# Editing a minibinder against HdeA

The target is the acid stress chaperone HdeA from Mycobacteriaceae.

Target sequence: MKRLAVAVAASTMVLISGCSGASNDGGDTTCKDFLAMRVNDKDAAVAKMLKRREARNASTGDVDDKRTLLIGLCQPDDKQGTKISDLA

Starting binder: NFEEEFKKFVEEMKGKPLSKDEAEKAFLRLYRRFREYRRRNGGDDEDDKRFEKEMFSMFYDILEEIEKREQ

The two are predicted to dock like this:
């Protein structure tokens, strides 16, 4: 009897497993999602955005600068659906 | 003070053929000075937050003007 409850839960978890929702969207990240990120994840998204633009790794200083700028530019309510690559 | 200094920054950026990256670095230099000064003087109240929003709003307009010139 108790084994049936475990099997149902395991089957449900297997069906929803394997999504790539942990991916870094880089410059395609919306302001809403960007502002909700931890600092390290913000920096990863910015680094990916800048690498695509310049075809090389951005410096730590350039990433820090852009993150600081985007946090401020993303604040207005009408920017929450805007991609960070479209702001800076 | 910083409000007047920022207004001068805005006027200079409108008149100069700076790149987007150059304008961003110049803005961030001024913004970081503002944050450090307020931190040392106990600021971070609602007036500081309002001015910060104004700084970024006006700088967004500068970035749009730069993109038009770089077309």
């Amino acid at each position: 009897m108790k084994r049936l409850a475990v099997a149902v839960a395991a089957s449900t978890m297997v069906l929803i497993s394997g999504c790539s929702g942990a991916s870094n969207d880089g410059g395609d990240t919306t302001c809403k999602d960007f502002l909700a990120m931890r600092v390290n994840d913000k920096d990863a998204a910015v680094a990916k955005m800048l690498k695509r633009r310049e075809a090389r790794n951005a410096s730590t200083g350039d990433v820090d600068d852009k993150r600081t700028l985007l946090i401020g530019l993303c604040q207005p309510d009408d920017k929450q659906g805007t991609k960070i690559s479209d702001l800076a | 003070n910083f409000e007047e200094e920022f207004k001068k920054f805005v006027e200079e950026m409108k008149g100069k053929p700076l790149s987007k990256d150059e304008a961003e670095k110049a803005f961030l230099r001024l913004y970081r000075r503002f944050r450090e000064y307020r931190r040392r003087n106990g600021g971070d109240d609602e007036d500081d937050k309002r001015f910060e929003k104004e700084m970024f709003s006006m700088f967004y307009d500068i970035l749009e003007e730069i993109e038009k010139r770089e077309q």

All structures and binding outcomes here are computed predictions, not measurements.

## K20R, E24V, L28Y, F56V

On binder helix 2, K20 touches target A88, E24 forms a salt bridge with target K66, and L28 rests on target D65, T68 and L69. On helix 3, F56 covers target L69, G72 and L73. The mutant's predicted affinity is sharply down. No reliable pose emerges to show why, and the starting design remains the parent.

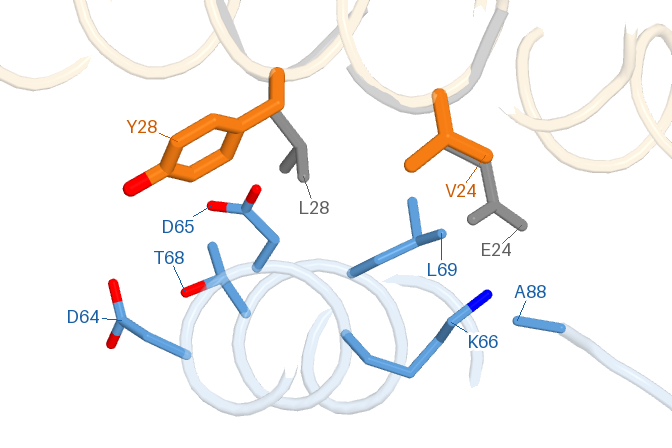
L28Y and E24V overlaid on the parent's pose near target D65, K66, T68 and L69, with old side chains gray, new ones orange and target residues blue. In every panel, a dashed line is a polar contact in that particular model; some don't hold up in repeat predictions, and the text doesn't count them.

## E67K

Binder E67, on helix 3, has no stable contact with the target. When E67K is applied, predicted binding strengthens. The lysine hydrogen-bonds to the backbone of target D86, and a positive charge probably suits that acidic neighbor better. Although binder Y60 loses touch with target L73, this mutant becomes the parent.

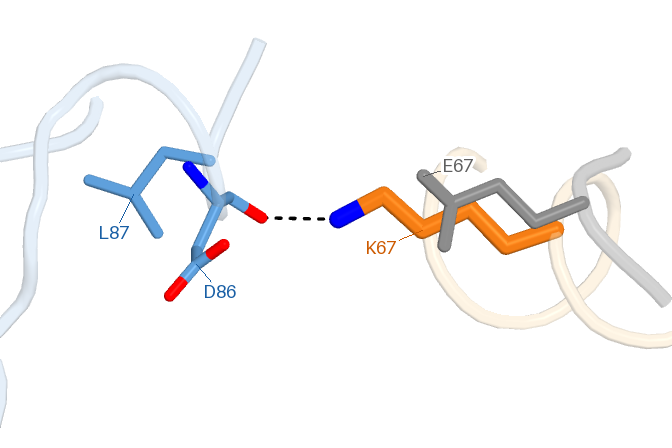
E67K beside target D86 and L87.

## K20W, L28R, R32D

Along binder helix 2, K20 meets target A88, L28 sits against target D65, T68 and L69, and R32 pairs with target D64 and D65. What these edits do to predicted binding is reduce it greatly. The mutant cannot be placed reliably, but aspartate facing two acids and a charge replacing the packed leucine are plausible causes.

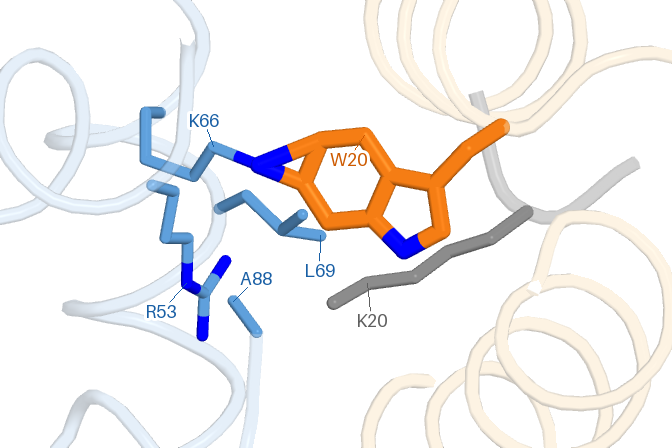
K20W near target R53, K66, L69 and A88.

## K20R, R32F, F56L, K67R

Binder K20 and K67 hydrogen-bond to the target backbone, R32 pairs with target D64 and D65, and F56 covers target L69, G72 and L73. This mutant is predicted to bind far less strongly than the parent. Neither new arginine holds a contact, F32 trades the salt bridges for packing against target T68, and L56 misses target L69. Lost charge pairing and thinner packing may both contribute.

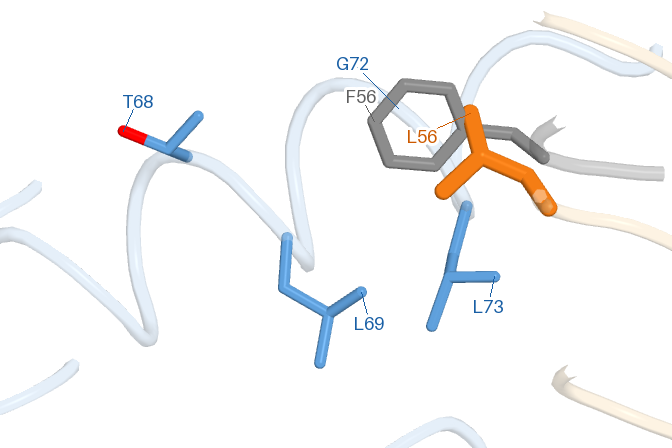
F56L near target L69, G72 and L73.

## E24A, R32V, F59H, K67E

Binder E24 and R32 make helix 2's salt bridges, while on helix 3, F59 touches target L69 and K67 bonds to target D86. On this prediction, the edits would make binding weaker. The pose shifts: A24 meets target A88, V32 touches target D65, H59 reaches target L73 and the L87 backbone, and E67 has no partner. The new contacts apparently cannot make up for those lost.

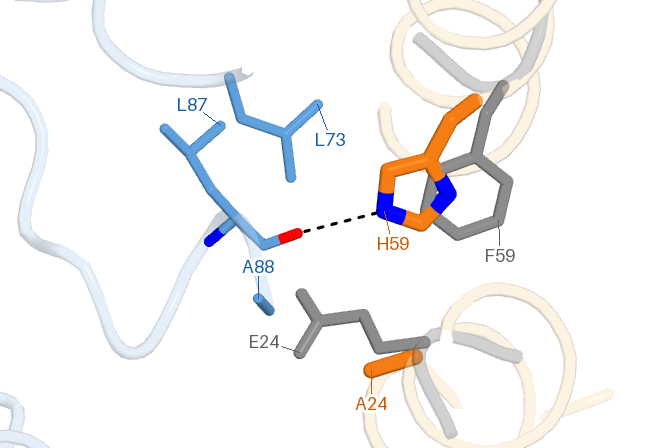
E24A and F59H near target L73, L87 and A88, with the parent overlaid on the new pose.

## E24P, Y60N, L63Y, K67I

Binder E24 pairs with target K66. On helix 3, Y60 leans on target K79 and L87, L63 grazes target L73 and L87, and K67 bonds to target D86. If these edits go ahead, the parent is expected to be much the better binder. The salt bridge and hydrogen bond disappear, N60 moves to target L73, and Y63 makes only glancing contact. Proline may also strain helix 2.

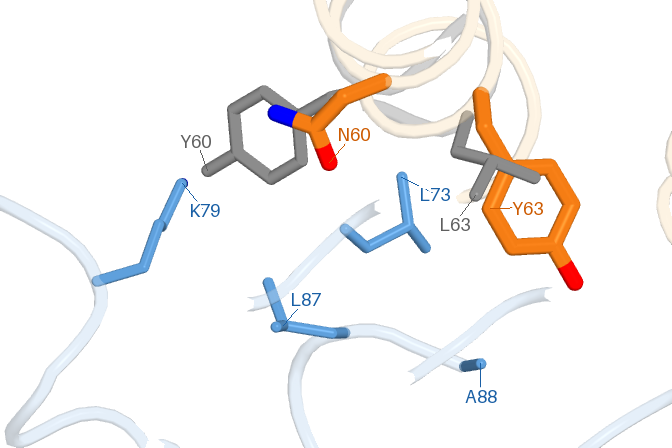
Y60N and L63Y near target L73, K79, L87 and A88.

## E24R

Besides pairing with target K66, binder E24 lies against target L69. With E24R alone, predicted affinity drops steeply. The arginine turns to target A88 and the L87 backbone, and binder K20 loses its hydrogen bond to A88. The likely problem is a positive charge where K66 had an acidic partner.

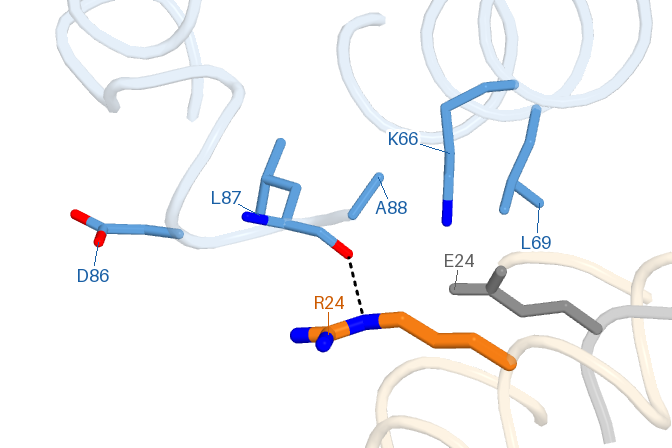
E24R among target K66, L69, L87 and A88.

## L28F, F56L, Y60L, L63M

Binder L28 and F56 both contact target L69, Y60 touches target K79 and L87, and L63 skims target L73 and L87. When these edits are applied, modelled binding weakens severely. Neither F28 nor L56 reaches L69, L60 exchanges K79 for L73, and M63 stays peripheral. All the new residues are hydrophobic, which suggests that shape matters too.

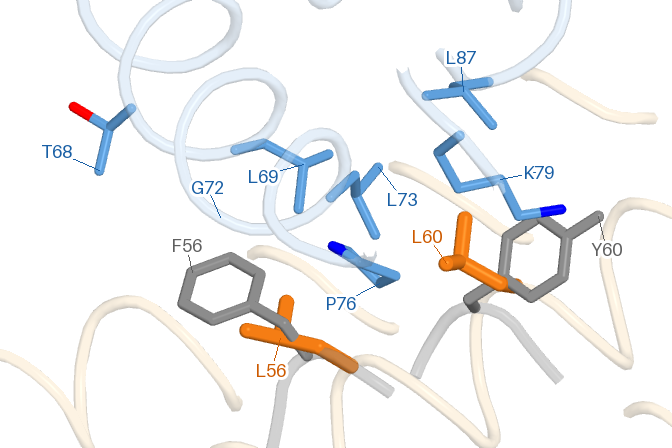
F56L and Y60L near target L69, G72, L73, K79 and L87.

## L63M, E64R, K67F

On binder helix 3, L63 brushes target L73 and L87, E64 has no lasting contact, and K67 bonds to the target's D86 backbone. The effect on predicted binding is to reduce it. None of the new side chains engages the target. Phenylalanine cannot replace the lysine's hydrogen bond, which may explain part of the loss.

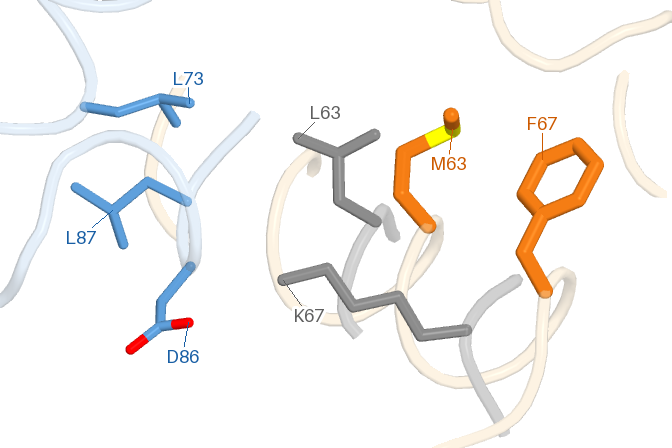
K67F and L63M near target L73, D86 and L87.

## E24K, L28F, Y31D, E64V

Binder E24 pairs with target K66, L28 and its helix 2 neighbor Y31 share target T68, and E64 has no target partner. The mutant is computed to bind much less strongly than the parent. Its pose is uncertain, but reversing the charge at position 24 echoes E24R, and D31 may be repelled by the target's nearby acids.

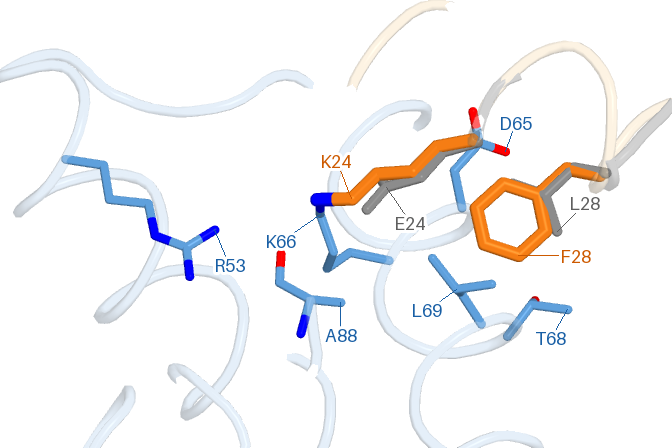
E24K and L28F overlaid on the parent's pose near target D65, K66, T68 and L69.

## K20S

Binder K20 touches target A88 and bonds to its backbone, but lies close to the target's positive R53 and K66. On this prediction, K20S would leave binding about the same, and the edit is not kept. Serine holds no contact, while binder K25 gains a salt bridge with target D65. That gain and reduced repulsion may offset the lost contacts.

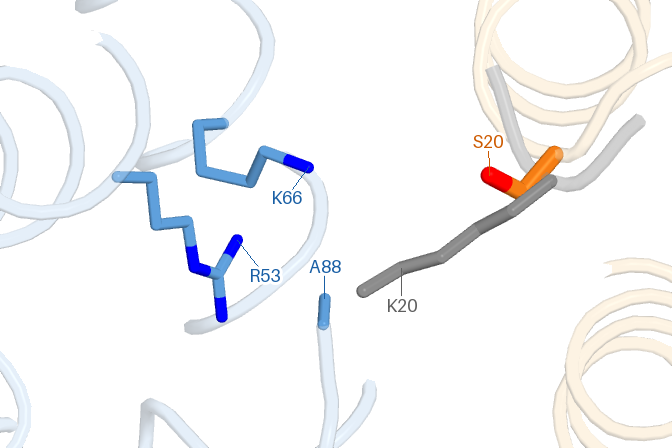
K20S near target R53, K66 and A88.

## L28T, F59M, L63Q, E64N

Binder L28 spans target D65, T68 and L69, and F59 also touches L69. Binder L63 makes slight contact, and E64 none that lasts. If these edits go ahead, the parent is predicted to bind far better. T28 keeps only D65, and M59 hardly reaches L69. A new hydrogen bond from Q63 to the target's L87 backbone seems too little to repay the lost packing.

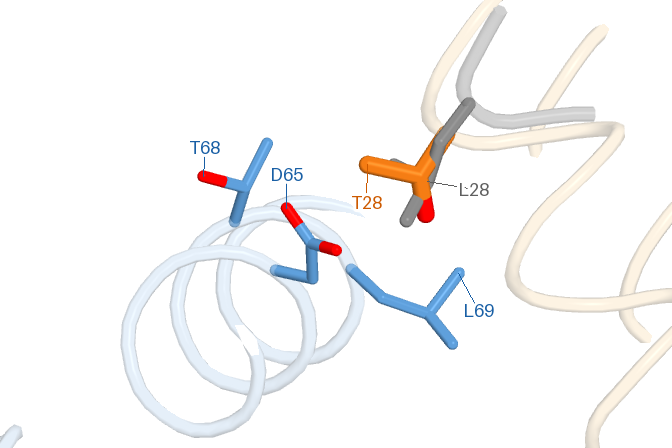
L28T beside target D65, T68 and L69.

## Y60H

Binder Y60 rests against target K79 and L87. Predicted affinity for Y60H is essentially flat, and the parent stays. Histidine keeps K79 but loses L87, so a smaller ring appears sufficient here.

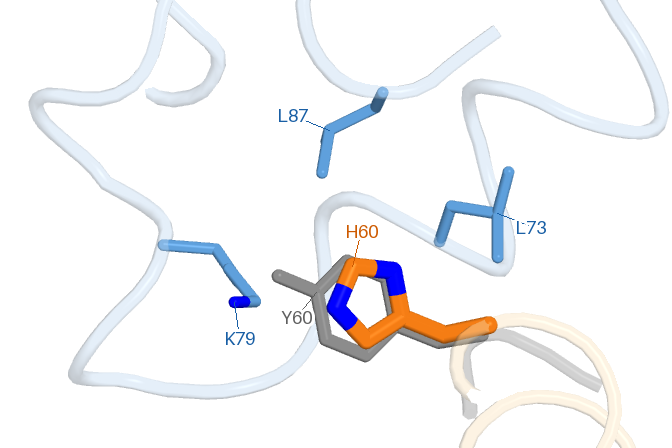
Y60H near target L73, K79 and L87.

## D47A, K49R, F59L

On binder helix 3, D47 and K49 have no stable target contacts, while F59 touches target L69. When these edits are applied, binding is expected to strengthen, and all three carry forward. L59 now sits against target L73, while A47 and R49 stay out of contact. Leucine may fit better, or alanine may stabilize the helix, but no mutant separates these effects.

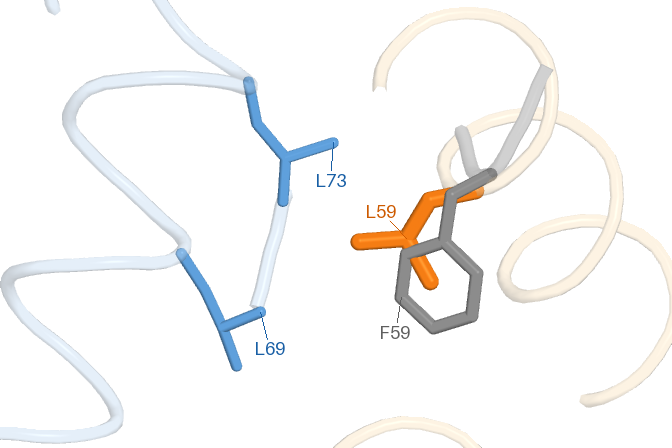
F59L beside target L69 and L73.

## M13A, L18M, R38L, K68R

Binder M13 (helix 1), L18 (a loop), R38 (helix 2) and K68 (helix 3) all lack lasting target contacts. What the edits do to predicted binding is improve it, making this mutant the parent. The replacements do not engage the target either, so contacts leave the gain unexplained.

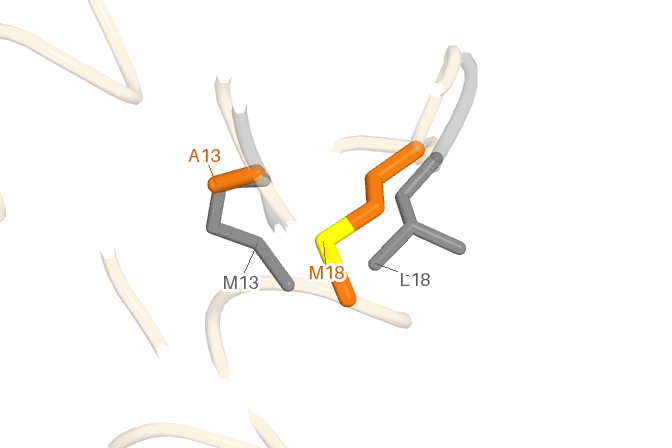
M13A and L18M, with no target residue close enough to draw.

## N1S, D21A, D45P

Binder N1 and D45 lie in loops and D21 in helix 2, none in regular contact with the target. This mutant is predicted to bind about as strongly as the parent. The new residues also stay off the interface, probably explaining why little changes, and they are not kept.

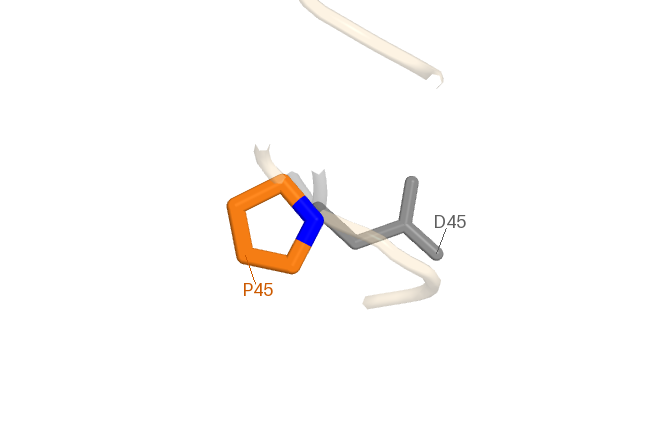
D45P, with no target residue close enough to draw.

## The final design and what the predictions favor

The best design carries M13A, L18M, R38L, D47A, K49R, F59L, E67K and K68R, and is predicted to bind far better than the start.

Final binder: NFEEEFKKFVEEAKGKPMSKDEAEKAFLRLYRRFREYLRRNGGDDEADRRFEKEMFSMLYDILEEIKRREQ

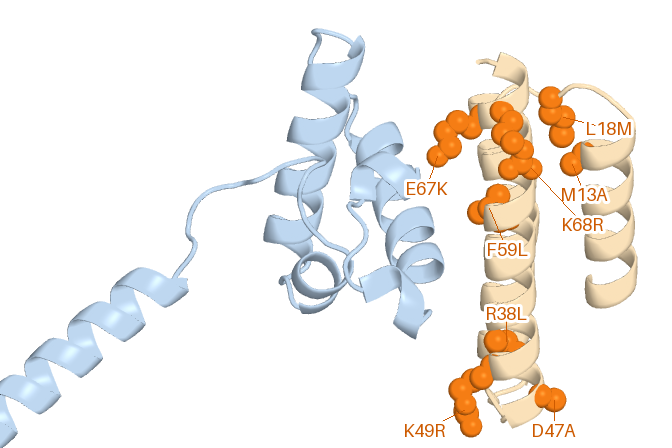
The final complex, with the target pale blue, the binder pale orange and side chains that differ from the start as orange spheres.

The predictions favor a hydrophobic center flanked by complementary charges. Binder F27, L28, Y31, F56 and L59 cover target T68, L69, G72 and L73. Around them, the binder does best with an acid at 24 for target K66, arginine at 32 for target D64 and D65, and lysine at 67 for the target's D86 backbone. Single edits support the choices at 24 and 67, whereas the evidence for 28, 31, 32, 56 and 59 comes from combined edits, and F27 is untested.

Binder position 20 tolerates serine and 60 tolerates histidine, and edits away from the interface can improve predicted binding. The predictions argue against a positive charge at 24 and, less directly, against removing R32's salt bridges or pulling positions 28 and 56 off target L69.